Researcher: The target is a bacterial RimJ/RimL family N-acetyltransferase: MILETKRMILRQLTMDDVDNLLLIFRDPIAMEHYPSTKDVAETKSWIQWNLNLYANNGYGLWAAIDKKSGEFLGQVGLTPQEVEQVIEIEIGYLFVRKFWGKRFATEGALACREYGFHELNRNRLISLPDPLNLASRRVAEKIGMVLEKEVTKWNKQVLVYAVHKDY

The starting design is a 68-residue minibinder: SRKELISEFYSFVENGEKMTEETLERWIEKFRKNPMTPELITEFGQAFFYFPSQFTPEIVEAFFEFIK

Computed backbone of the complex, before any changes:
């Protein structure tokens, strides 16, 4: 359930994380590549979705907590995604804006990559960044992903970056 | 089947249909006939997040309570 990195503890979200997630969801800059910012009720729905993922999958999007300060840094984890009729496992990451540029997203995404390969026994993992989200594409590249194609999901063009497990 | 359910849900979303309590009941019946799977949970969860005009928080709460 819980992952640990050099600087972060990854734990399940709980309903106590509403205000933590609002640091991201109410920030129009952090939400630039999403259709809208989100309010409290929508944030609770997001948490409930992840609680159901944990119950059904054993994984989902986790809260990233700074080991030293205890601060909420953002969220990072794995979700099952259907892409062109194939079930893929996506690494997703979205961090509080003041912690950008400190490689927290890359650190968390690398831990999730290892989890997907070794705990979930997947040979392939993806990321689905918006083409204009250069920071997200950079994280995908830093964890060894290569751009494969562009697809449409939820009426939006997204890129498919993928990485395959080494032997 | 799962593929049929996912395709049907995409059509519902693409048509801009609002999920009412009555519509939710129909979707719940489909899940009783077909097992809820992780990818279905994801597709619904993302749709709820991206299309709040079609899926109010109250409806989303009822959905997730049902599938517990």
């Amino acid at each position: 359930m819980i992952l640990e990195t050099k600087r972060m503890i990854l734990r399940q979200l709980t309903m106590d994380d509403v205000d933590n997630l609002l640091l991201i969801f109410r920030d129009p800059i952090a939400m630039e590549h999403y259709p809208s910012t989100k309010d409290v009720a929508e944030t609770k729905s997001w948490i409930q979705w992840n609680l159901n993922l944990y119950a059904n999958n054993g994984y989902g999007l986790w809260a990233a907590i700074d080991k030293k300060s205890g601060e909420f840094l953002g969220q990072v984890g794995l979700t099952p995604q259907e892409v062109e009729q194939v079930i893929e496992i996506e690494i997703g990451y979205l961090f509080v804006r003041k912690f950008w540029g400190k490689r927290f997203a890359t650190e968390g995404a690398l831990a999730c990559r290892e989890y997907g390969f070794h705990e979930l026994n997947r040979n392939r993992l993806i990321s689905l960044p918006d083409p204009l989200n250069l920071a997200s594409r950079r994280v995908a590249e830093k964890i060894g992903m290569v751009l494969e194609k562009e697809v449409t999901k939820w009426n939006k063009q997204v890129l498919v970056y993928a990485v395959h497990k080494d032997y | 089947s799962r593929k049929e359910l996912i395709s049907e849900f995409y059509s519902f979303v693409e048509n801009g249909e609002k999920m009412t309590e009555e519509t939710l009941e129909r979707w719940i019946e489909k899940f009783r006939k077909n097992p809820m799977t992780p990818e279905l949970i994801t597709e619904f969860g993302q749709a709820f997040f991206y299309f709040p005009s079609q899926f109010t928080p109250e409806i989303v709460e009822a959905f997730f309570e049902f599938i517990k």

How does it sit?

Modeller: All structures and binding outcomes here come from prediction, not measurement. Binder helix 3 runs past target W49, Q81 and W154, setting F49 among target F25, M31, Y34, K38 and W46. Helix 4 lies along the target helix spanning A41 to N52, while helix 1 reaches target E82 and W154.

Researcher: What does F64Y do in binder helix 4?

Modeller: It is predicted to be tolerated, with little change, so the parent stays. The ring still rests on target Q48 and W49 but leaves N52. This partly polar surface seems to accept a hydroxyl without rewarding it.

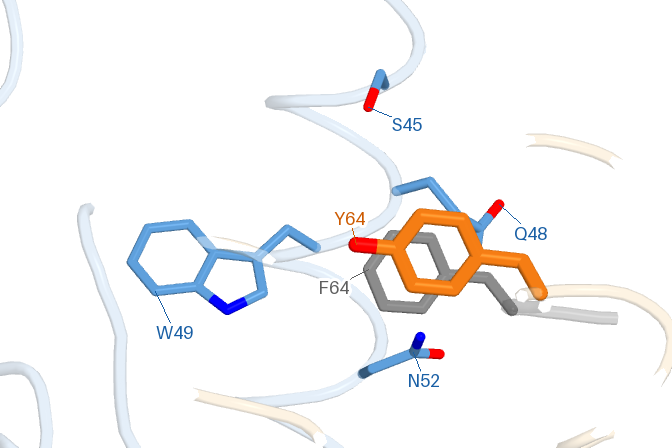
Binder edit F64Y beside target S45, Q48, W49 and N52, with the old side chain gray, the new one orange and target residues blue. Dashes in these pictures mark polar contacts in a single prediction; the text follows the consensus of the predictions, so the two can differ.

Researcher: And F49W, V60L and F64Y together?

Modeller: Computed binding goes down sharply, and the mutant cannot be placed reliably. Tryptophan adds bulk in the largely aromatic pocket, and leucine adds it where valine meets target S45. Either could cause crowding, but their effects aren't separated.

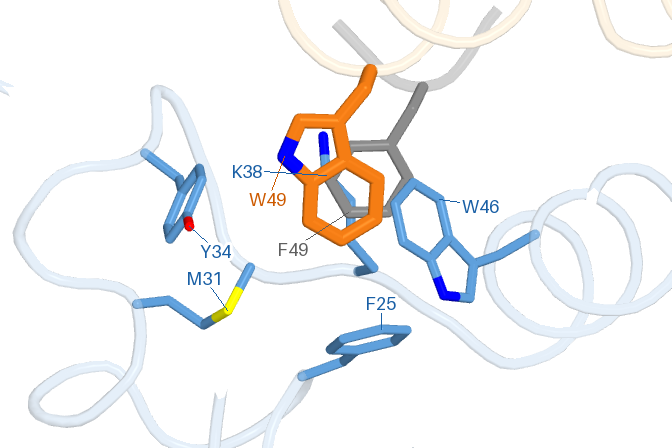
Binder edit F49W with target F25, M31, Y34, K38 and W46.

Researcher: What about Q46N with V60L and F64Y?

Modeller: That mutant is far inferior by the score, and its placement is uncertain. The parent's Q46, in helix 3, lies against target W49 and W154 and hydrogen-bonds to Q81, so shortening it could matter. V60L is also suspect, appearing in both large drops.

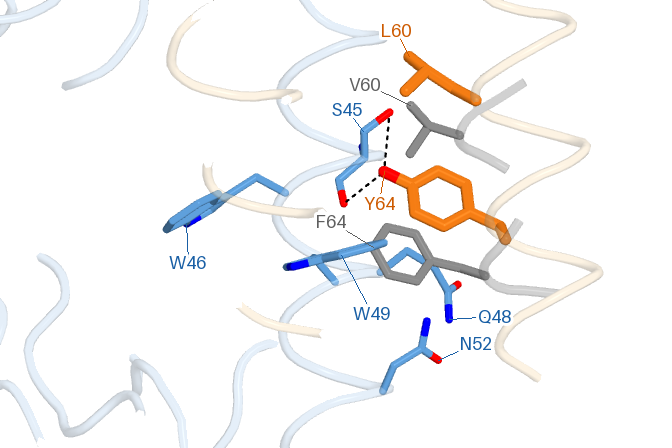
Binder edits F64Y and V60L with target S45, W46, Q48, W49 and N52.

Researcher: How does I67M fare, at the end of helix 4?

Modeller: It is predicted to bind more weakly. Isoleucine rests on target N52, whereas methionine finds no lasting contact, and binder P57 leaves target A41. A compact, branched side chain may steady this helix better than a flexible one.

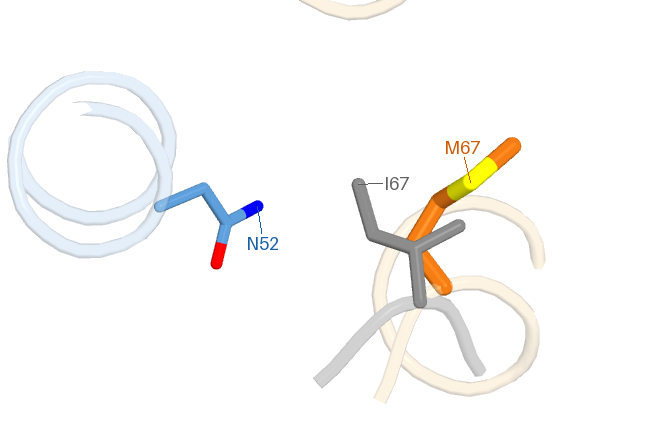
Binder edit I67M beside target N52.

Researcher: And Q46N alone?

Modeller: Computed binding goes down. Asparagine keeps the hydrogen bond to target Q81 and the contact with W154, but loses target W49. Being one carbon shorter, it apparently cannot span both tryptophans.

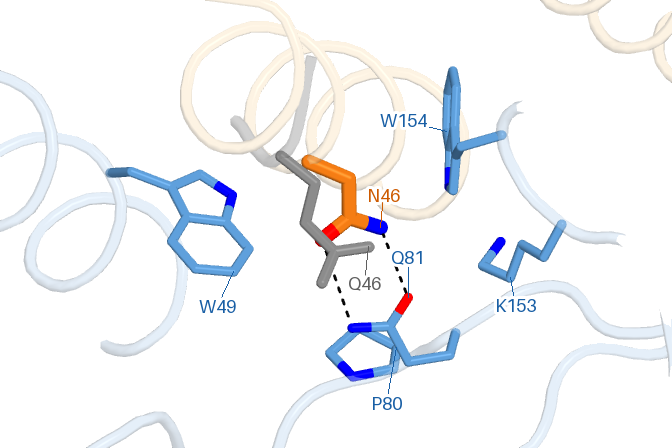
Binder edit Q46N with target W49, P80, Q81, K153 and W154.

Researcher: What happens with I67S?

Modeller: It is predicted to be severely damaging, with no dependable binding arrangement. Serine removes most of the nonpolar bulk that meets target N52. As with methionine, isoleucine's shape may be missed, either at the interface or within the binder.

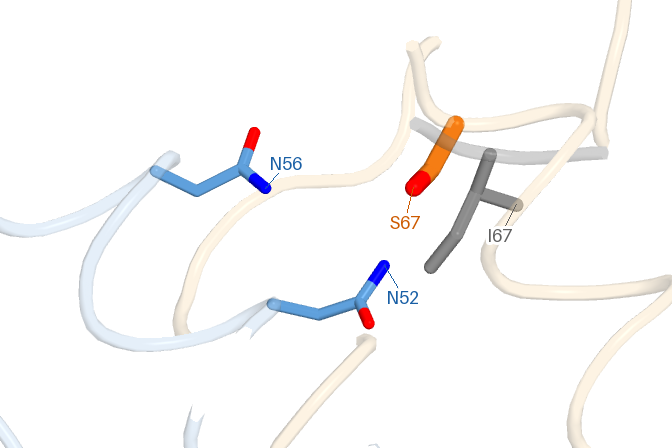
Binder edit I67S near target N52 and N56, with the mutant laid onto the parent's pose.

Researcher: Suppose Q46N, F64Y and I67M are combined?

Modeller: The mutant is inferior by the score, and its contacts are too uncertain to read. That fits the separate setbacks from shortening binder Q46 and replacing I67, though their shares here are unknown.

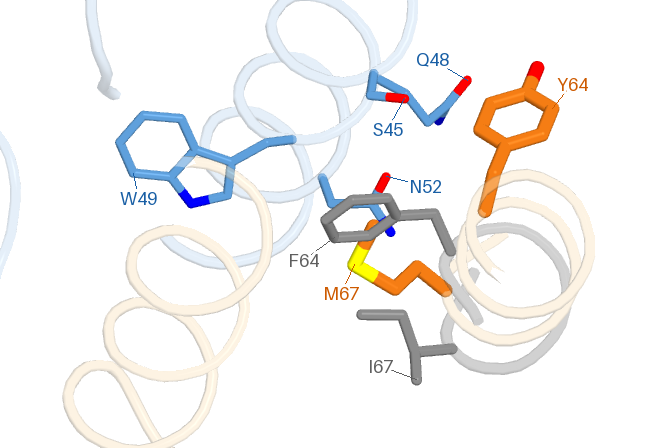
Binder edits F64Y and I67M near target S45, Q48, W49 and N52, with the mutant laid onto the parent's pose.

Researcher: What does F64N do?

Modeller: Weaker binding is predicted. Asparagine still touches target Q48 and makes a hydrogen bond to N52, but gives up target W49. Since tyrosine is tolerated, I infer that a broad ring is worth more here than that bond.

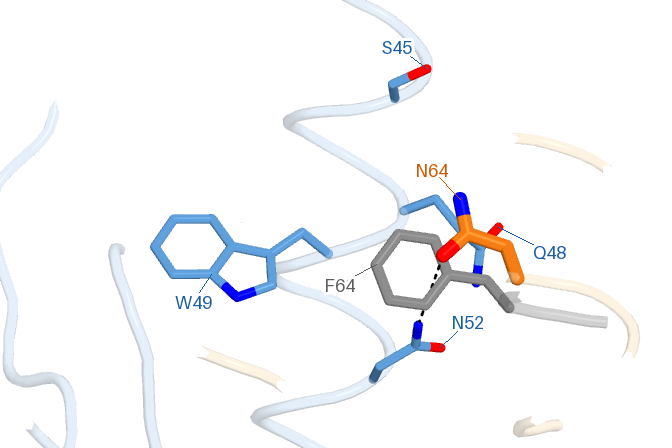
Binder edit F64N with target S45, Q48, W49 and N52.

Researcher: How about F9D, E39K and F49H?

Modeller: Computed binding falls steeply, and no trustworthy complex emerges. Binder F9 only grazes target W154, but a charge there could disturb helix 1. E39K reverses a charge beside target I87, and F49H puts a smaller, polar ring in the aromatic pocket. No single edit can be blamed.

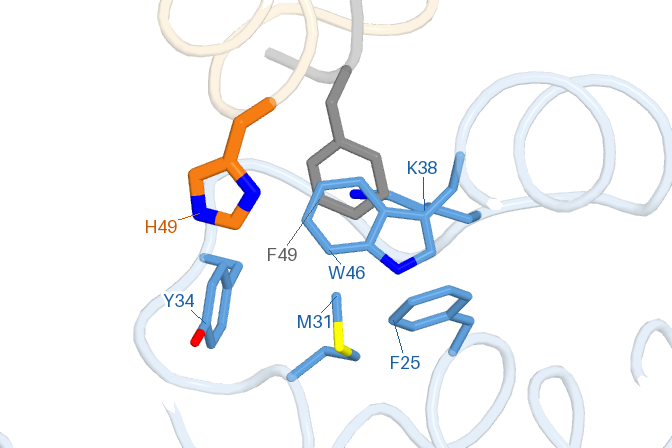
Binder edit F49H with target F25, M31, Y34, K38 and W46.

Researcher: And F51W, in the loop after helix 3?

Modeller: It is predicted to be damaging. Phenylalanine sits against target W154, while the mutant has no clear placement. The larger ring may not fit beside that target loop.

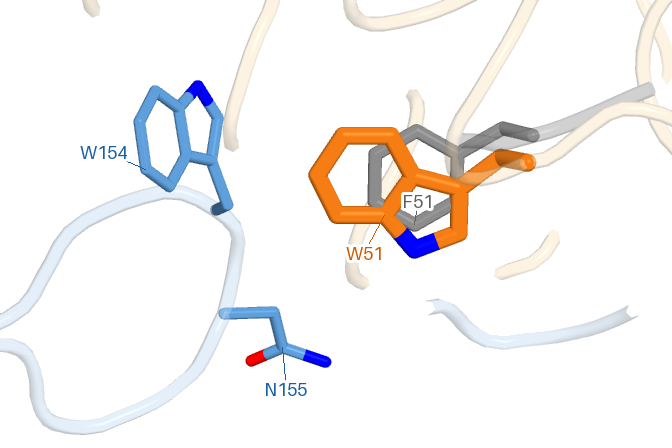
Binder edit F51W beside target W154 and N155.

Researcher: What about E39R, F49W and F64Y?

Modeller: This mutant is predicted to bind more tightly, and it becomes the parent. Binder R39 keeps the contact with target I87 and also reaches E82, plausibly replacing charge repulsion with attraction. Binder W49 and Y64 keep the same neighbours as the phenylalanines, and Y10 gains a hydrogen bond to target E82. The credit belongs to the combination, which shows that tryptophan can fit the pocket.

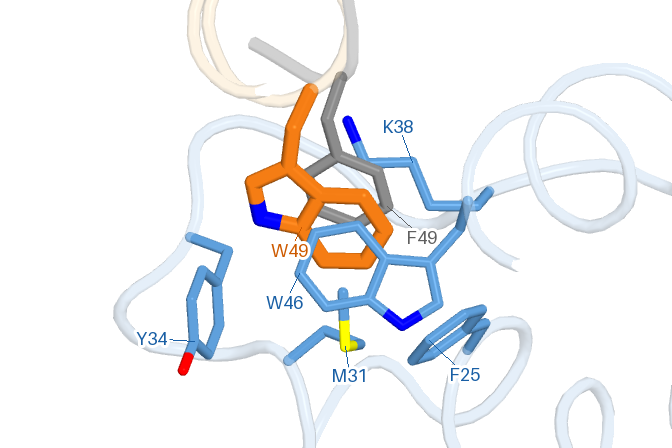
Binder edit F49W among target F25, M31, Y34, K38 and W46.

Researcher: On that parent, what does V60S do?

Modeller: Computed binding goes up, and the edit is carried forward. Valine only brushes target S45 in this parent, whereas serine hydrogen-bonds to it. A small polar side chain seems well matched to that small polar neighbour.

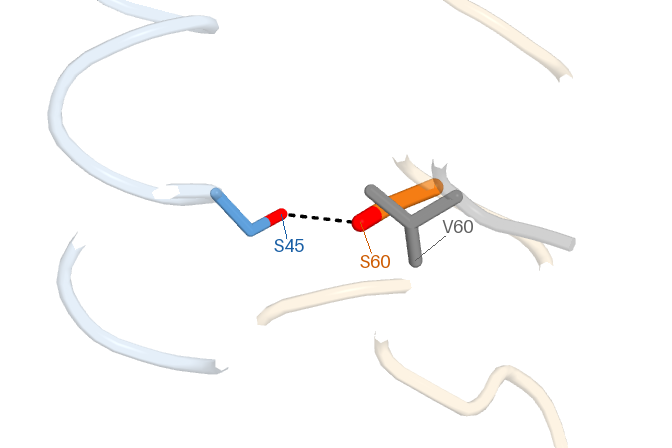
Binder edit V60S beside target S45.

Researcher: And S60L?

Modeller: Much weaker binding is predicted, and the mutant's position becomes uncertain. Leucine cannot make the side-chain hydrogen bond to target S45 and probably crowds the facing helices, which could also explain the earlier V60L mutants.

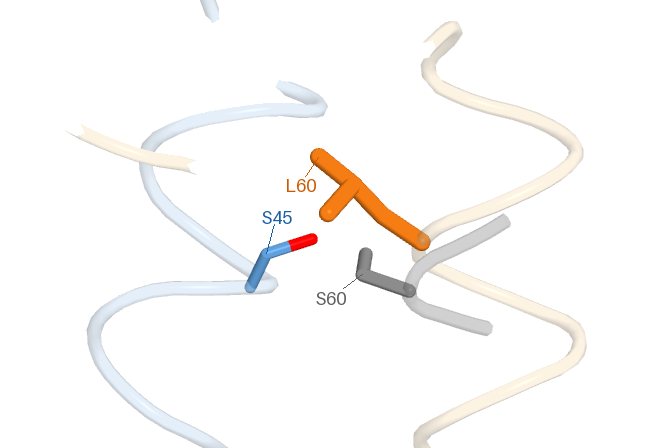
Binder edit S60L beside target S45.

Researcher: How does Q46N fare on this parent?

Modeller: It is far inferior by the score. Asparagine holds the bond to target Q81 and picks up W154, but again loses target W49. Binder Y10 also leaves target E82, and P57 leaves A41, so the effect seems to spread across the interface despite some new contacts elsewhere.

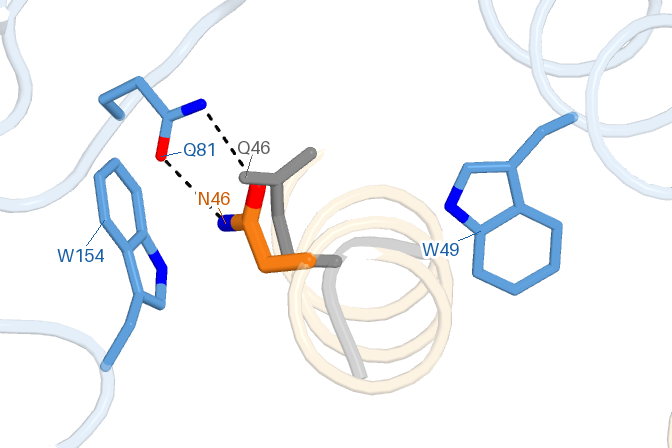
Binder edit Q46N with target W49, Q81 and W154.

Researcher: What if W49F restores the binder's original ring?

Modeller: That is predicted to be advantageous, giving a new parent. Phenylalanine loses target M31 but keeps F25, Y34, K38 and W46, along with the backbone hydrogen bond to K38. Binder T42 takes over from I41 in hydrogen-bonding to target W49, so the smaller ring may let helix 3 settle differently. The earlier triple mutant's gain therefore probably owes little to tryptophan.

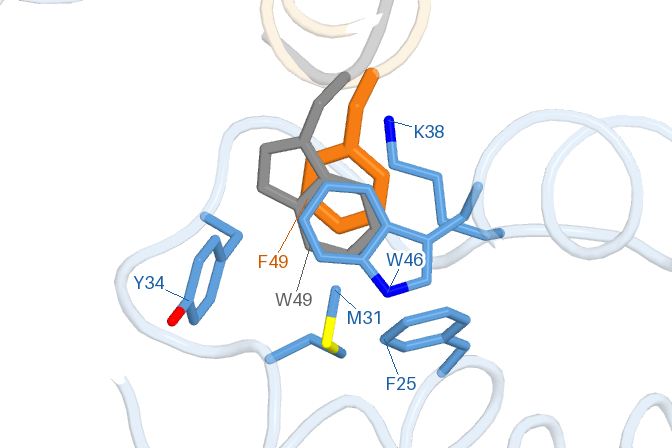
Binder edit W49F with target F25, M31, Y34, K38 and W46.

Researcher: And S60L with that phenylalanine back?

Modeller: Computed binding drops heavily, with no reliable placement. Serine makes only glancing contact with target S45 in this parent, so leucine's bulk is a likelier cause than a lost hydrogen bond.

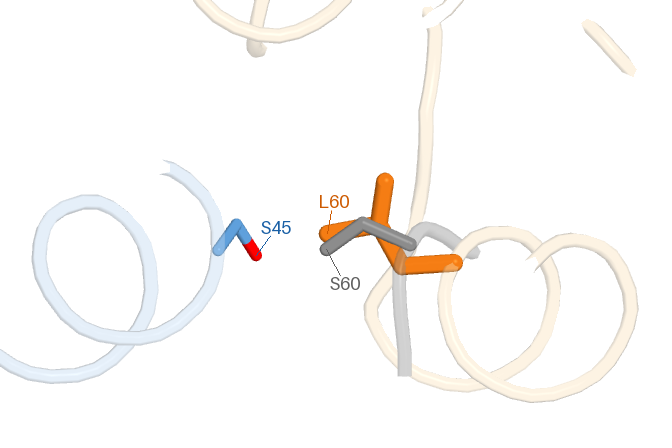
Binder edit S60L next to target S45.

Researcher: What does M36N do, in the loop before helix 3?

Modeller: The mutant is predicted to bind far more weakly. Neither side chain touches the target consistently, so direct contacts don't explain it. Binder Y10 loses target E82 and P38 loses N56, hinting that methionine helps hold the binder's shape.

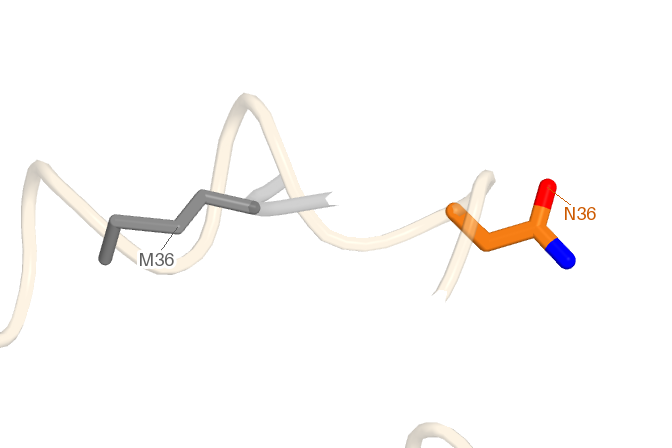
Binder edit M36N, with the old binder laid onto the new pose and no target residue close enough to draw.

Researcher: And Q46N on the present parent?

Modeller: Here it is predicted to be tolerated, with about the same result, so glutamine stays. Asparagine keeps its bond to target Q81 and still touches W154, but loses the bond to W154 and the contact with target W49. New contacts, including binder I41 to target W49 and R39 to E82, may compensate. The cost of shortening seems to depend on the rest of the binder.

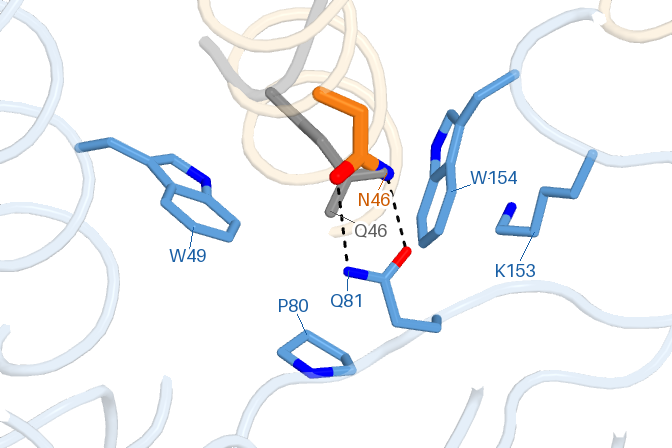
Binder edit Q46N among target W49, P80, Q81, K153 and W154.

Researcher: What about F48Q, in helix 3?

Modeller: It is predicted to be very damaging. Phenylalanine scarcely meets target S45, and glutamine gains a hydrogen bond to it, so the contacts don't account for the drop. The ring may support the binder's own core.

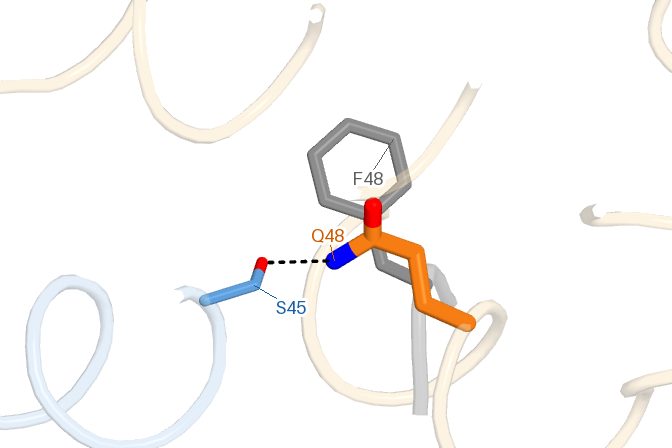
Binder edit F48Q beside target S45.

Researcher: Which design comes out best overall?

Modeller: The one carrying E39R, V60S and F64Y, with F49 restored. It is far superior to the start by the score, and its interface is predicted with confidence. Its sequence is: SRKELISEFYSFVENGEKMTEETLERWIEKFRKNPMTPRLITEFGQAFFYFPSQFTPEISEAFYEFIK

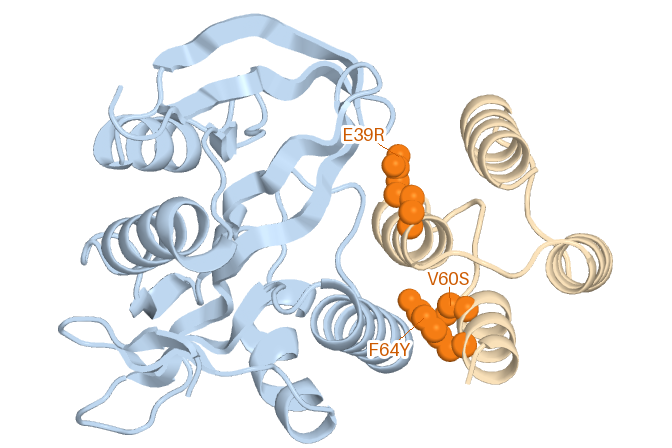
The whole final complex, with the target pale blue, the binder pale orange and the side chains that differ from the start as orange spheres.

Researcher: So what does this target want from a binder?

Modeller: The predictions favor an interface centred on helix 3, with phenylalanine at binder position 49 among target F25, Y34, K38 and W46. Glutamine is the safer choice at 46, spanning target W49, Q81 and W154, while binder Y50 and F51 lie against W154. Arginine at 39 forms a salt bridge with target E82 in the final model, beside binder Y10's hydrogen bond, although its benefit is never isolated.

Along helix 4, they favor a small residue such as serine at 60, facing target S45, an aromatic ring at 64 against target Q48, and isoleucine at 67. They argue against leucine at 60, tryptophan at 51, and small or polar replacements for binder M36, F48, F64 and I67, even where the replacement gains a hydrogen bond or the original hardly meets the target.